The target is the bacterial large ribosomal subunit protein bL21.

Target sequence: MYAIIETGGKQYRVSEGDTLYIEKLPAQPDETVEIDRVLALVDGDSVKIGSPLVDGARVVLKVVRHGRGKKIIVFKYKAKKNYRRKQGHRQAFTQVTVEKIEA

Starting nanobody, numbered sequentially rather than by an antibody convention: DVQLVESGGGLVQPGGSLRLSCAASGRTSSIYAMGWFRQAPGKEREFVVAISRFGTIADAVSLEGRFTISRDNAKNTVYLQINSLRPEDTAVYYCASSTSYRYSPYTKERDFDYWGQGTLVTVSS

A model of the two together, with the target as the first chain:
């Protein structure tokens, strides 16, 4: 069984026991976060597609750690002021394990 | 583990008021919300009101604002002020807490993972 969830403006395909890196969550390591924005549930031949969300579904994530990924050079897309200027930026992330998918 | 102890229940007359307390102990730094449910004889337990760590309050609309939650962070305690008591408010009142962060309000039994033993409120008829 897997779910499609939405958090931090991004979508993720998750199954119980998965470890993944997602947009930063506000919880601390060893705490849990409940995601109720579930777009789809797929369990073998059973498919539930949300309109836009699957009612009563939620995914429980356990926070492993927070971190920052690879440094990314970001160029500001504005008026033609100094395209040579670069800003170092590292995307913040939260590593989580998928503890439970509830329907 | 979080432990919750309710107090303040008793017998009151219709139209009266009562204040319930719920003291939390144990891993209280992990609490994201605390709230109150009640269960009248022969009925399912129902949501009354909850307050999140960030001060957001959700209450049951059917209770017409007669139930007010407040929090004392220094004591890890929440209070339920019950006003204009009616015989139908007779129930066991349960304190509950959640140690999970939620984007949605805490309003359902499954949103809470630790429960008190309950305190009885009886409104004489």
């Amino acid at each position: 069984m897997y779910a499609i969830i939405e958090t931090g403006g991004k979508q993720y395909r998750v199954s119980e026991g998965d470890t993944l890196y997602i947009e930063k969550l506000p919880a601390q390591p060893d705490e849990t976060v409940e995601i109720d924005r579930v777009l789809a549930l797929v369990d073998g031949d059973s498919v539930k597609i949300g309109s836009p969300l699957v009612d009563g579904a939620r995914v429980v994530l356990k926070v492993v750690r927070h971190g920052r990924g690879k440094k990314i050079i970001v160029f500001k897309y504005k008026a033609k002021k100094n395209y040579r200027r670069k800003q170092g930026h590292r995307q913040a992330f939260t590593q989580v394990t998928v503890e439970k998918i509830e329907a | 583990d979080v432990q919750l102890v309710e107090s303040g229940g008793g017998l009151v007359q219709p139209g009266g008021s009562l204040r319930l307390s719920c003291a939390a102990s144990g891993r209280t730094s992990s609490i994201y919300a605390m709230g109150w449910f009640r269960q009248a004889p022969g009925k399912e337990r129902e949501f009354v009101v909850a307050i999140s760590r960030f001060g957001t309050i959700a209450d049951a609309v059917s209770l017409e604002g007669r139930f007010t939650i407040s929090r004392d962070n220094a004591k890890n305690t929440v209070y339920l002020q019950i006003n204009s008591l009616r015989p139908e408010d007779t129930a066991v009142y349960y304190c509950a807490s959640s140690t999970s962060y939620r984007y949605s309000p805490y309003t359902k039994e499954r949103d809470f993972d630790y429960w008190g033993q309950g305190t009885l409120v009886t409104v004489s008829s």

All structures and changes in binding described here are computed predictions, and none has been measured.

The first design carries S100A+Y103E+S104R in the binder's CDR3, and predicted affinity rises. A100 gives up the serine's hydrogen bond to target T32 but still rests against T32 and E34. At 103, a tyrosine lying against target L25 and I35 gives way to a glutamate that hydrogen-bonds to T7. At 104, a hydrogen bond to target D36 becomes a salt bridge, a natural pairing for this acidic patch. Binder F54 also comes to lie against target P26. No single substitution can take the credit, and all three are carried forward.

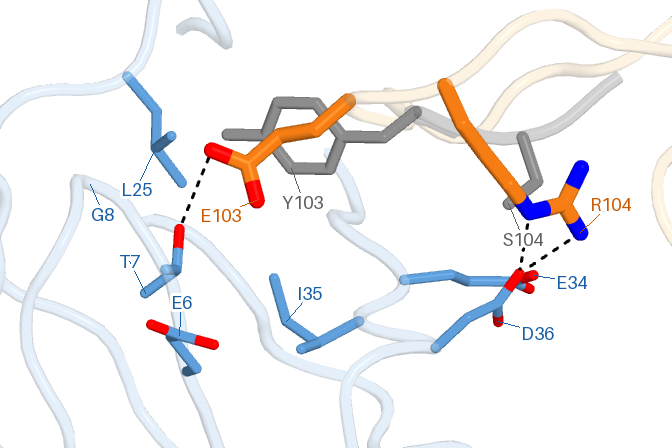
Y103E and S104R near target T7, L25, I35 and D36, with old side chains in gray, new ones in orange and target residues in blue. The close-ups each come from a single predicted structure, whose polar contacts are dashed; a bond that most other predictions lack is treated as absent in the text.

With R102K+E103D+R104S, predicted binding is essentially unchanged. Binder R102 forms salt bridges with target E34 and D36, whereas K102 keeps only the one to D36 but escapes the nearby positive charge of target R58. D103 still hydrogen-bonds to target T7, S104 returns to a hydrogen bond with D36, and binder R53 loses a salt bridge to target E31. Substitutions that preserve charge or hydrogen bonding thus appear tolerable here, at least in combination. The best design so far stays as it is.

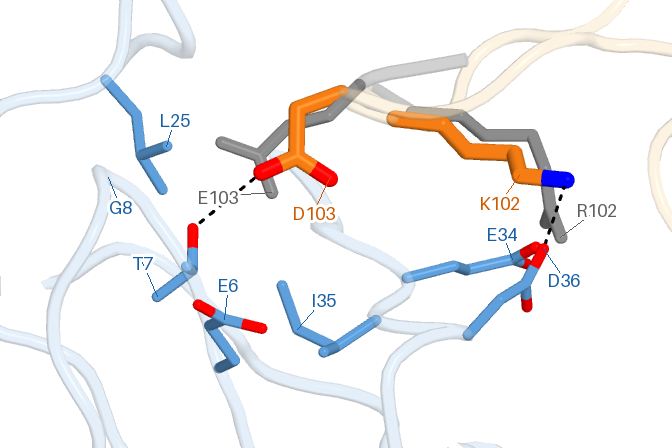
E103D and R102K beside target T7, E34 and D36.

A100L+Y101N+R104F is predicted to bind far worse. No reliable binding arrangement emerges, so only the former contacts offer clues. Binder Y101 lies against target L25, P26, A27 and V33, while its backbone hydrogen-bonds to that of T32 and E34, as a strand does in a sheet. Asparagine would cover much less of that nonpolar patch. Leucine may also crowd position 100, and phenylalanine cannot pair with target D36. The substitutions are not kept.

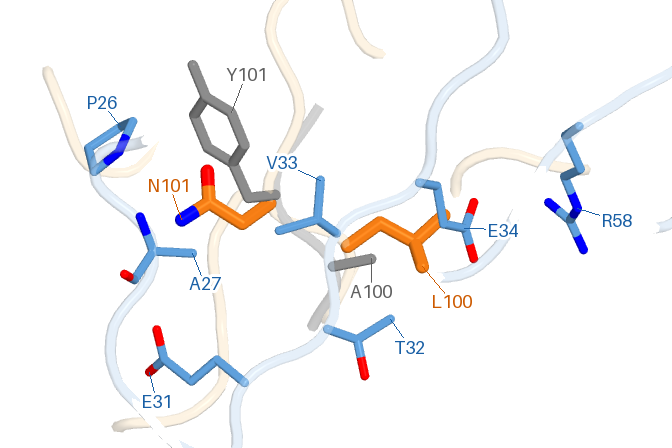
Y101N and A100L laid onto the earlier design's pose, near target P26, T32, V33 and E34.

Y32I+D113N improves predicted binding. In CDR1, binder Y32 touches target A27 and E31 and hydrogen-bonds to the latter, whereas I32 only grazes E31. Position 113 in CDR3 makes no lasting contact as either residue. The contacts do not explain the gain, although removing a negative charge could suit an acidic target surface. Both substitutions are retained, and this becomes the best design so far.

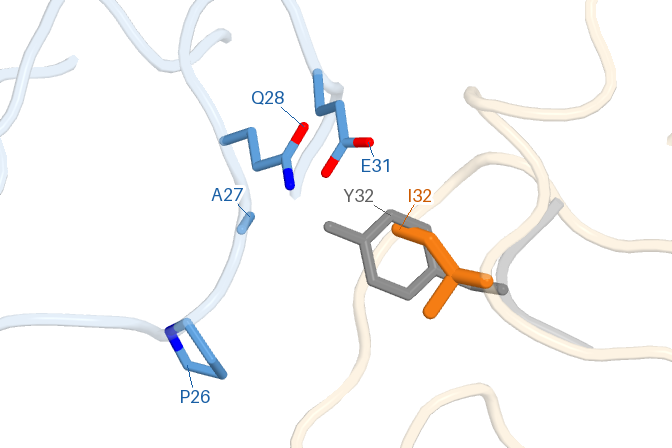
Y32I near target A27 and E31.

Predicted affinity falls sharply with S29F+Y101T+R102Y, and the binder's placement becomes uncertain. Binder S29 only brushes target E31, but the other two positions are central. Threonine is too short to reproduce the reach of Y101 across target L25, P26, A27 and V33, and tyrosine cannot replace the salt bridge from R102 to target E34. Either loss could account for the result, and the design is set aside.

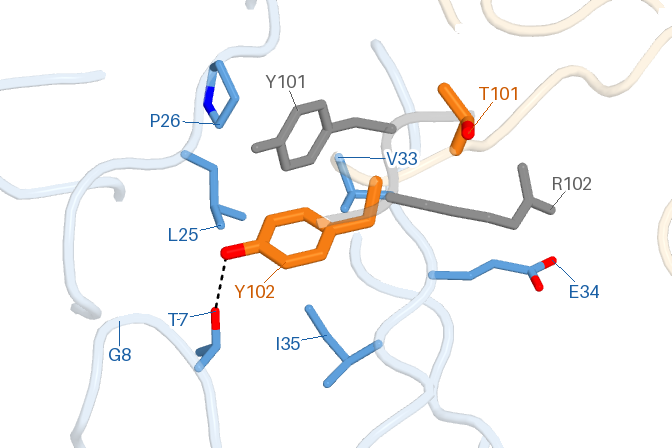
Y101T and R102Y among target L25, P26, V33 and E34.

For R102G+R110L, the predicted effect is strongly negative, with no dependable model of the complex. Both binder arginines sit near target R58, so removing them might be expected to relieve repulsion. R102, however, also lies along target E34 and pairs with its charge. Glycine forfeits both interactions and may loosen the loop, which could outweigh any relief. The leucine's share is unknown, and both arginines stay.

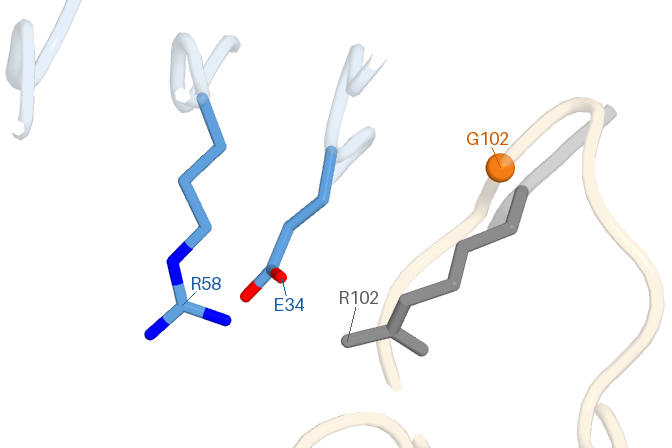
R102G laid onto the earlier design's pose, beside target E34 and R58.

T56V+E103V is far inferior by the score to the best design so far and yields no trustworthy pose. Binder T56, in CDR2, has no persistent contact with the target. E103, by contrast, fits against target T7 and L25 and hydrogen-bonds to T7 and the backbone of G8. Valine's side chain can make no such bonds, and its branching may suit the loop poorly. That makes 103 the likelier source of the loss, though an indirect effect of T56V remains possible. Neither is adopted.

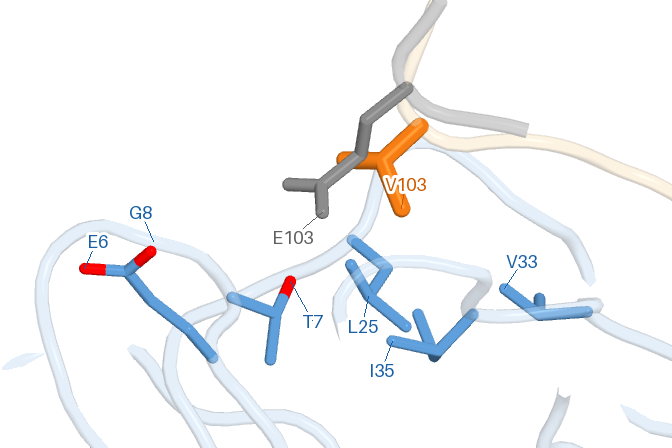
E103V near target T7, G8 and L25.

With F54Q+R102W, predicted binding is greatly reduced, and the model no longer settles on an interface. Binder F54, in CDR2, lies against target P26, a common pairing of aromatic and proline rings that glutamine imitates poorly. Tryptophan at 102 brings bulk but no positive charge for target E34. The design probably gives up useful chemistry at both sites, and it is dropped.

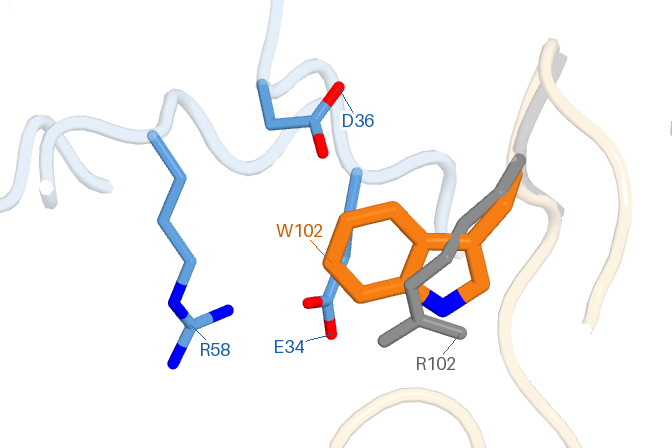
R102W beside target E34, D36 and R58.

The design S30G+Y101R+R110K is predicted to bind much worse, and its position on the target is unresolved. Binder S30 makes only glancing contact with target E31, and lysine preserves the charge at 110. The most drastic change is at 101, where a flexible, charged side chain replaces the ring on the target's nonpolar patch. A nearby acidic surface need not make arginine welcome at every position. This is a plausible cause rather than an isolated one, and the best design so far stands.

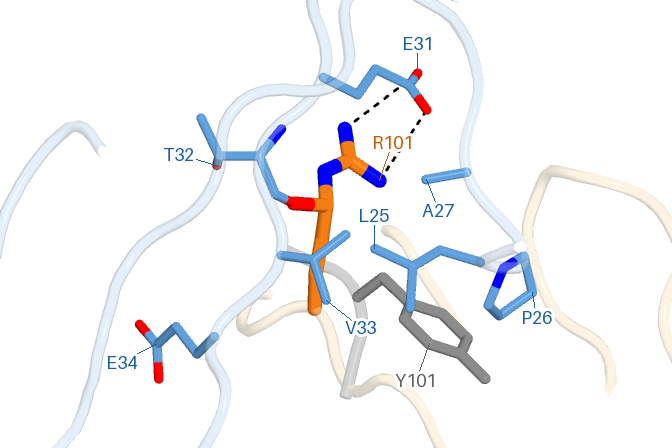
Y101R near target L25, P26, A27 and V33.

A100P+R104G+Y106F brings a large fall in predicted affinity and leaves no credible pose. Binder A100 sits against target T32 and E34, directly before the backbone pairing made by Y101, and proline's rigid ring could distort that stretch. Glycine at 104 removes the salt bridge to target D36 without offering the hydrogen bond that serine can. Binder Y106 has no consistent target contact. An altered CDR3 shape is a reasonable explanation, and none of the three is kept.

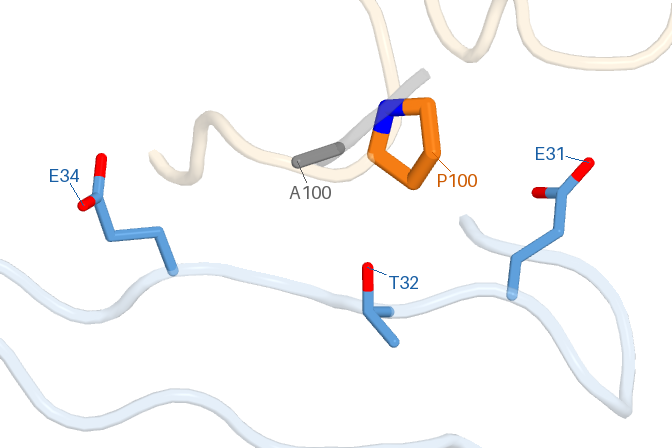
A100P beside target E31, T32 and E34.

The predicted effect of S30N+R104N+R110Y is also strongly negative, and the complex cannot be modelled with confidence. Asparagine at 104 loses the charge pairing with target D36, but serine was tolerated there in another combination, so this may not be the whole cause. Binder S30 is peripheral, and R110 shows only an apparently unfavorable proximity to target R58. The former contacts explain the size of the loss poorly. The design is not carried forward.

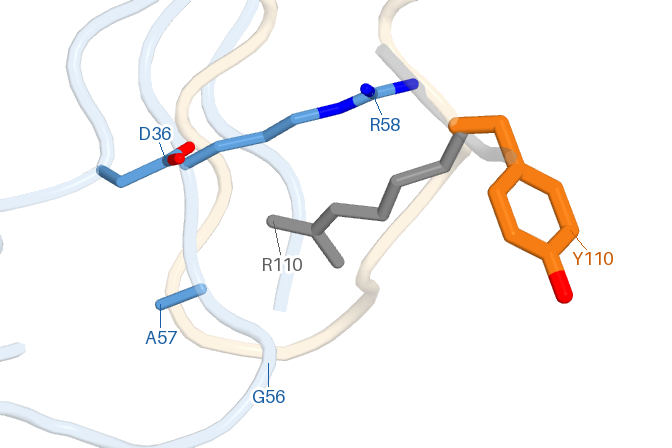
R110Y laid onto the earlier design's pose, near target D36, G56, A57 and R58.

R53G+F54Y+R104N scores far below the best design so far, with no well-defined binding mode. Binder R53, in CDR2, forms a salt bridge with target E31, and R104 forms one with D36. Removing both takes away charge pairing on either side of the central backbone contact, which may be too much at once. Tyrosine keeps an aromatic ring available for target P26, though its own effect cannot be separated. The earlier residues remain.

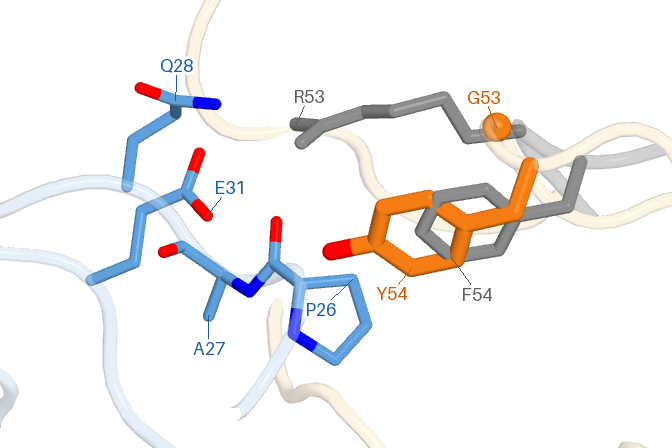
F54Y and R53G near target P26 and E31.

With A100L+R102K, predicted affinity drops steeply. Here the new contacts can be examined: L100 touches target T32 but no longer E34, and K102 keeps the salt bridge to E34 but loses the arginine's close packing against it. Lysine at 102 was tolerated earlier alongside other substitutions, so suspicion falls more on leucine, which may be too large beside the target strand. The pair is discarded.

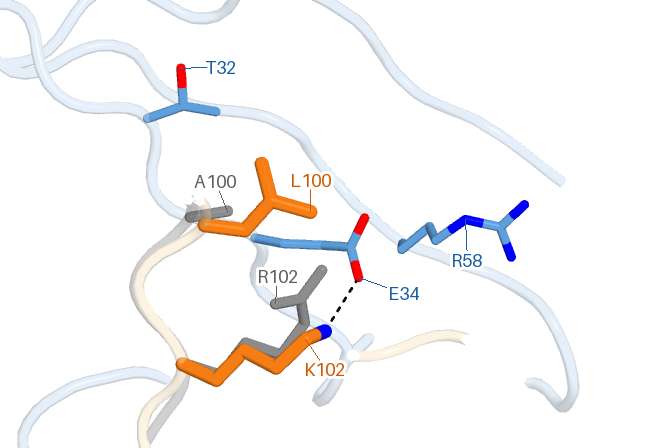
R102K and A100L beside target T32, E34 and R58.

Predicted binding is much reduced by R53N+R110G, and no convincing pose is found. Asparagine cannot sustain the salt bridge from binder position 53 to target E31. Glycine removes the like-charge approach to target R58, but may also make CDR3 more flexible. In the starting design R110 hydrogen-bonds to the backbone of target G56, so it may be more useful than its present contacts suggest. Both arginines are left in place.

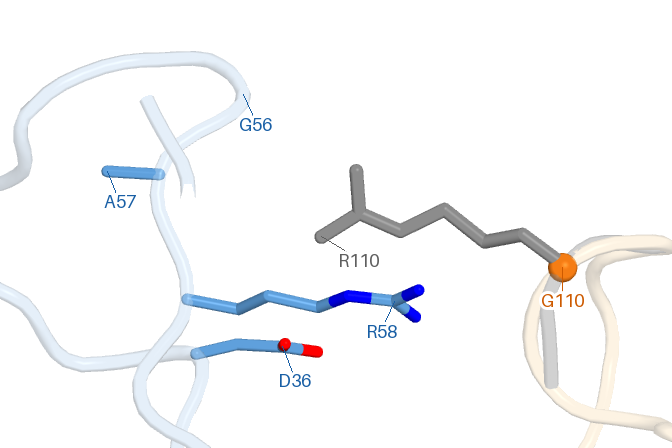
R110G laid onto the earlier design's pose, near target G56, A57 and R58.

S30R+F54M leaves predicted affinity about level. Binder R30 finds no stable partner, even though the serine it replaces skims the acidic target E31. M54 loses the contact with target P26, and binder Y101 no longer reaches target L25. These contacts therefore seem dispensable in this setting, which suggests that R102W mattered more than F54Q when those two were combined. With no gain, the best design so far is retained.

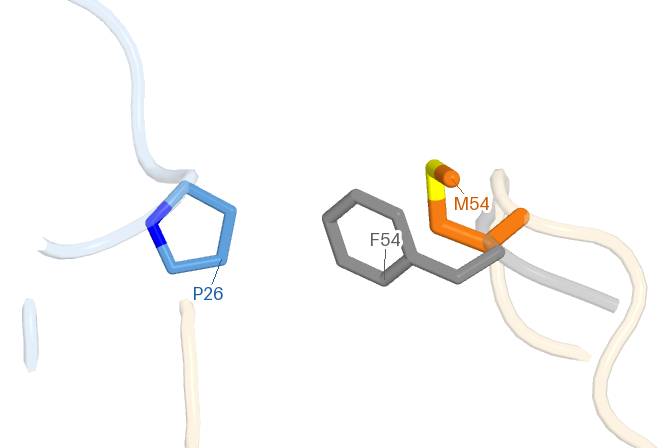
F54M beside target P26.

Y101W+R102N+E103W is predicted to bind far worse, without a reliable placement on the target. Tryptophan keeps aromatic character at 101 but may not fit where the tyrosine does. Asparagine at 102 gives up the salt bridge to target E34, and tryptophan at 103 cannot reproduce the glutamate's hydrogen bonds to target T7 and G8. Three adjacent interface residues change together, so their effects cannot be separated, and none is adopted.

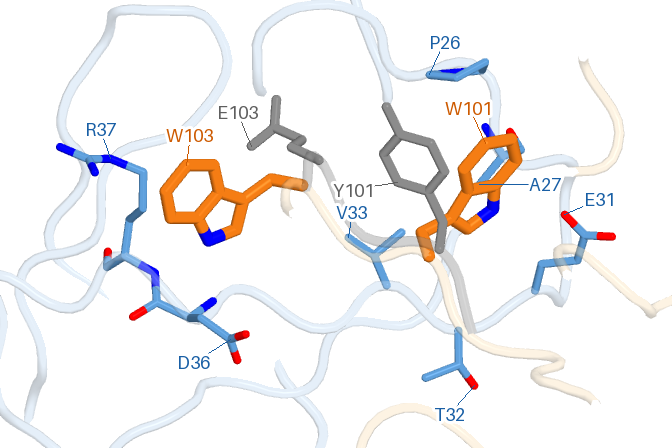
Y101W and E103W laid onto the earlier design's pose, near target P26, T32, V33 and D36.

The best design overall carries Y32I+S100A+Y103E+S104R+D113N. It is predicted to bind far better than the starting nanobody, and its interface is modelled with confidence.

Final sequence: DVQLVESGGGLVQPGGSLRLSCAASGRTSSIIAMGWFRQAPGKEREFVVAISRFGTIADAVSLEGRFTISRDNAKNTVYLQINSLRPEDTAVYYCASSTAYRERPYTKERDFNYWGQGTLVTVSS

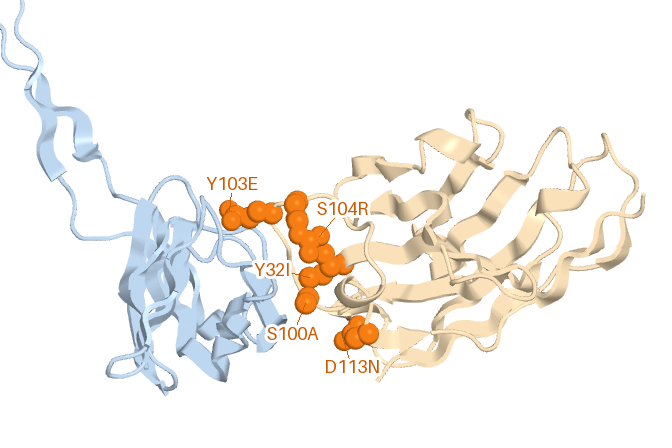
The whole final complex, with the target in pale blue, the binder in pale orange and the side chains that differ from the start as orange spheres.

The predictions favor a binder whose CDR3 residues 100 to 104 run along the target strand at T32 to E34 and pair with its backbone. Position 100 appears to need a small side chain such as alanine. Position 101 favors tyrosine, covering target L25, P26, A27 and V33, and every design that replaces it fares much worse. Position 102 favors a positive charge for target E34, preferably arginine. Position 103 suits an acidic hydrogen-bond acceptor for T7, with glutamate also reaching the backbone of G8. Position 104 suits arginine opposite D36, although serine is tolerated in one combination.

Around this core, the predictions support keeping binder R53 opposite target E31, keeping R110 despite its proximity to target R58, and including the I32 and N113 pair. Binder positions 30 and 54 allow some latitude. They disfavor leucine or proline at 100, uncharged residues at 102, valine or tryptophan at 103, and the removal of several salt bridges at once. Because every design changes more than one residue, these preferences are inferences from combinations.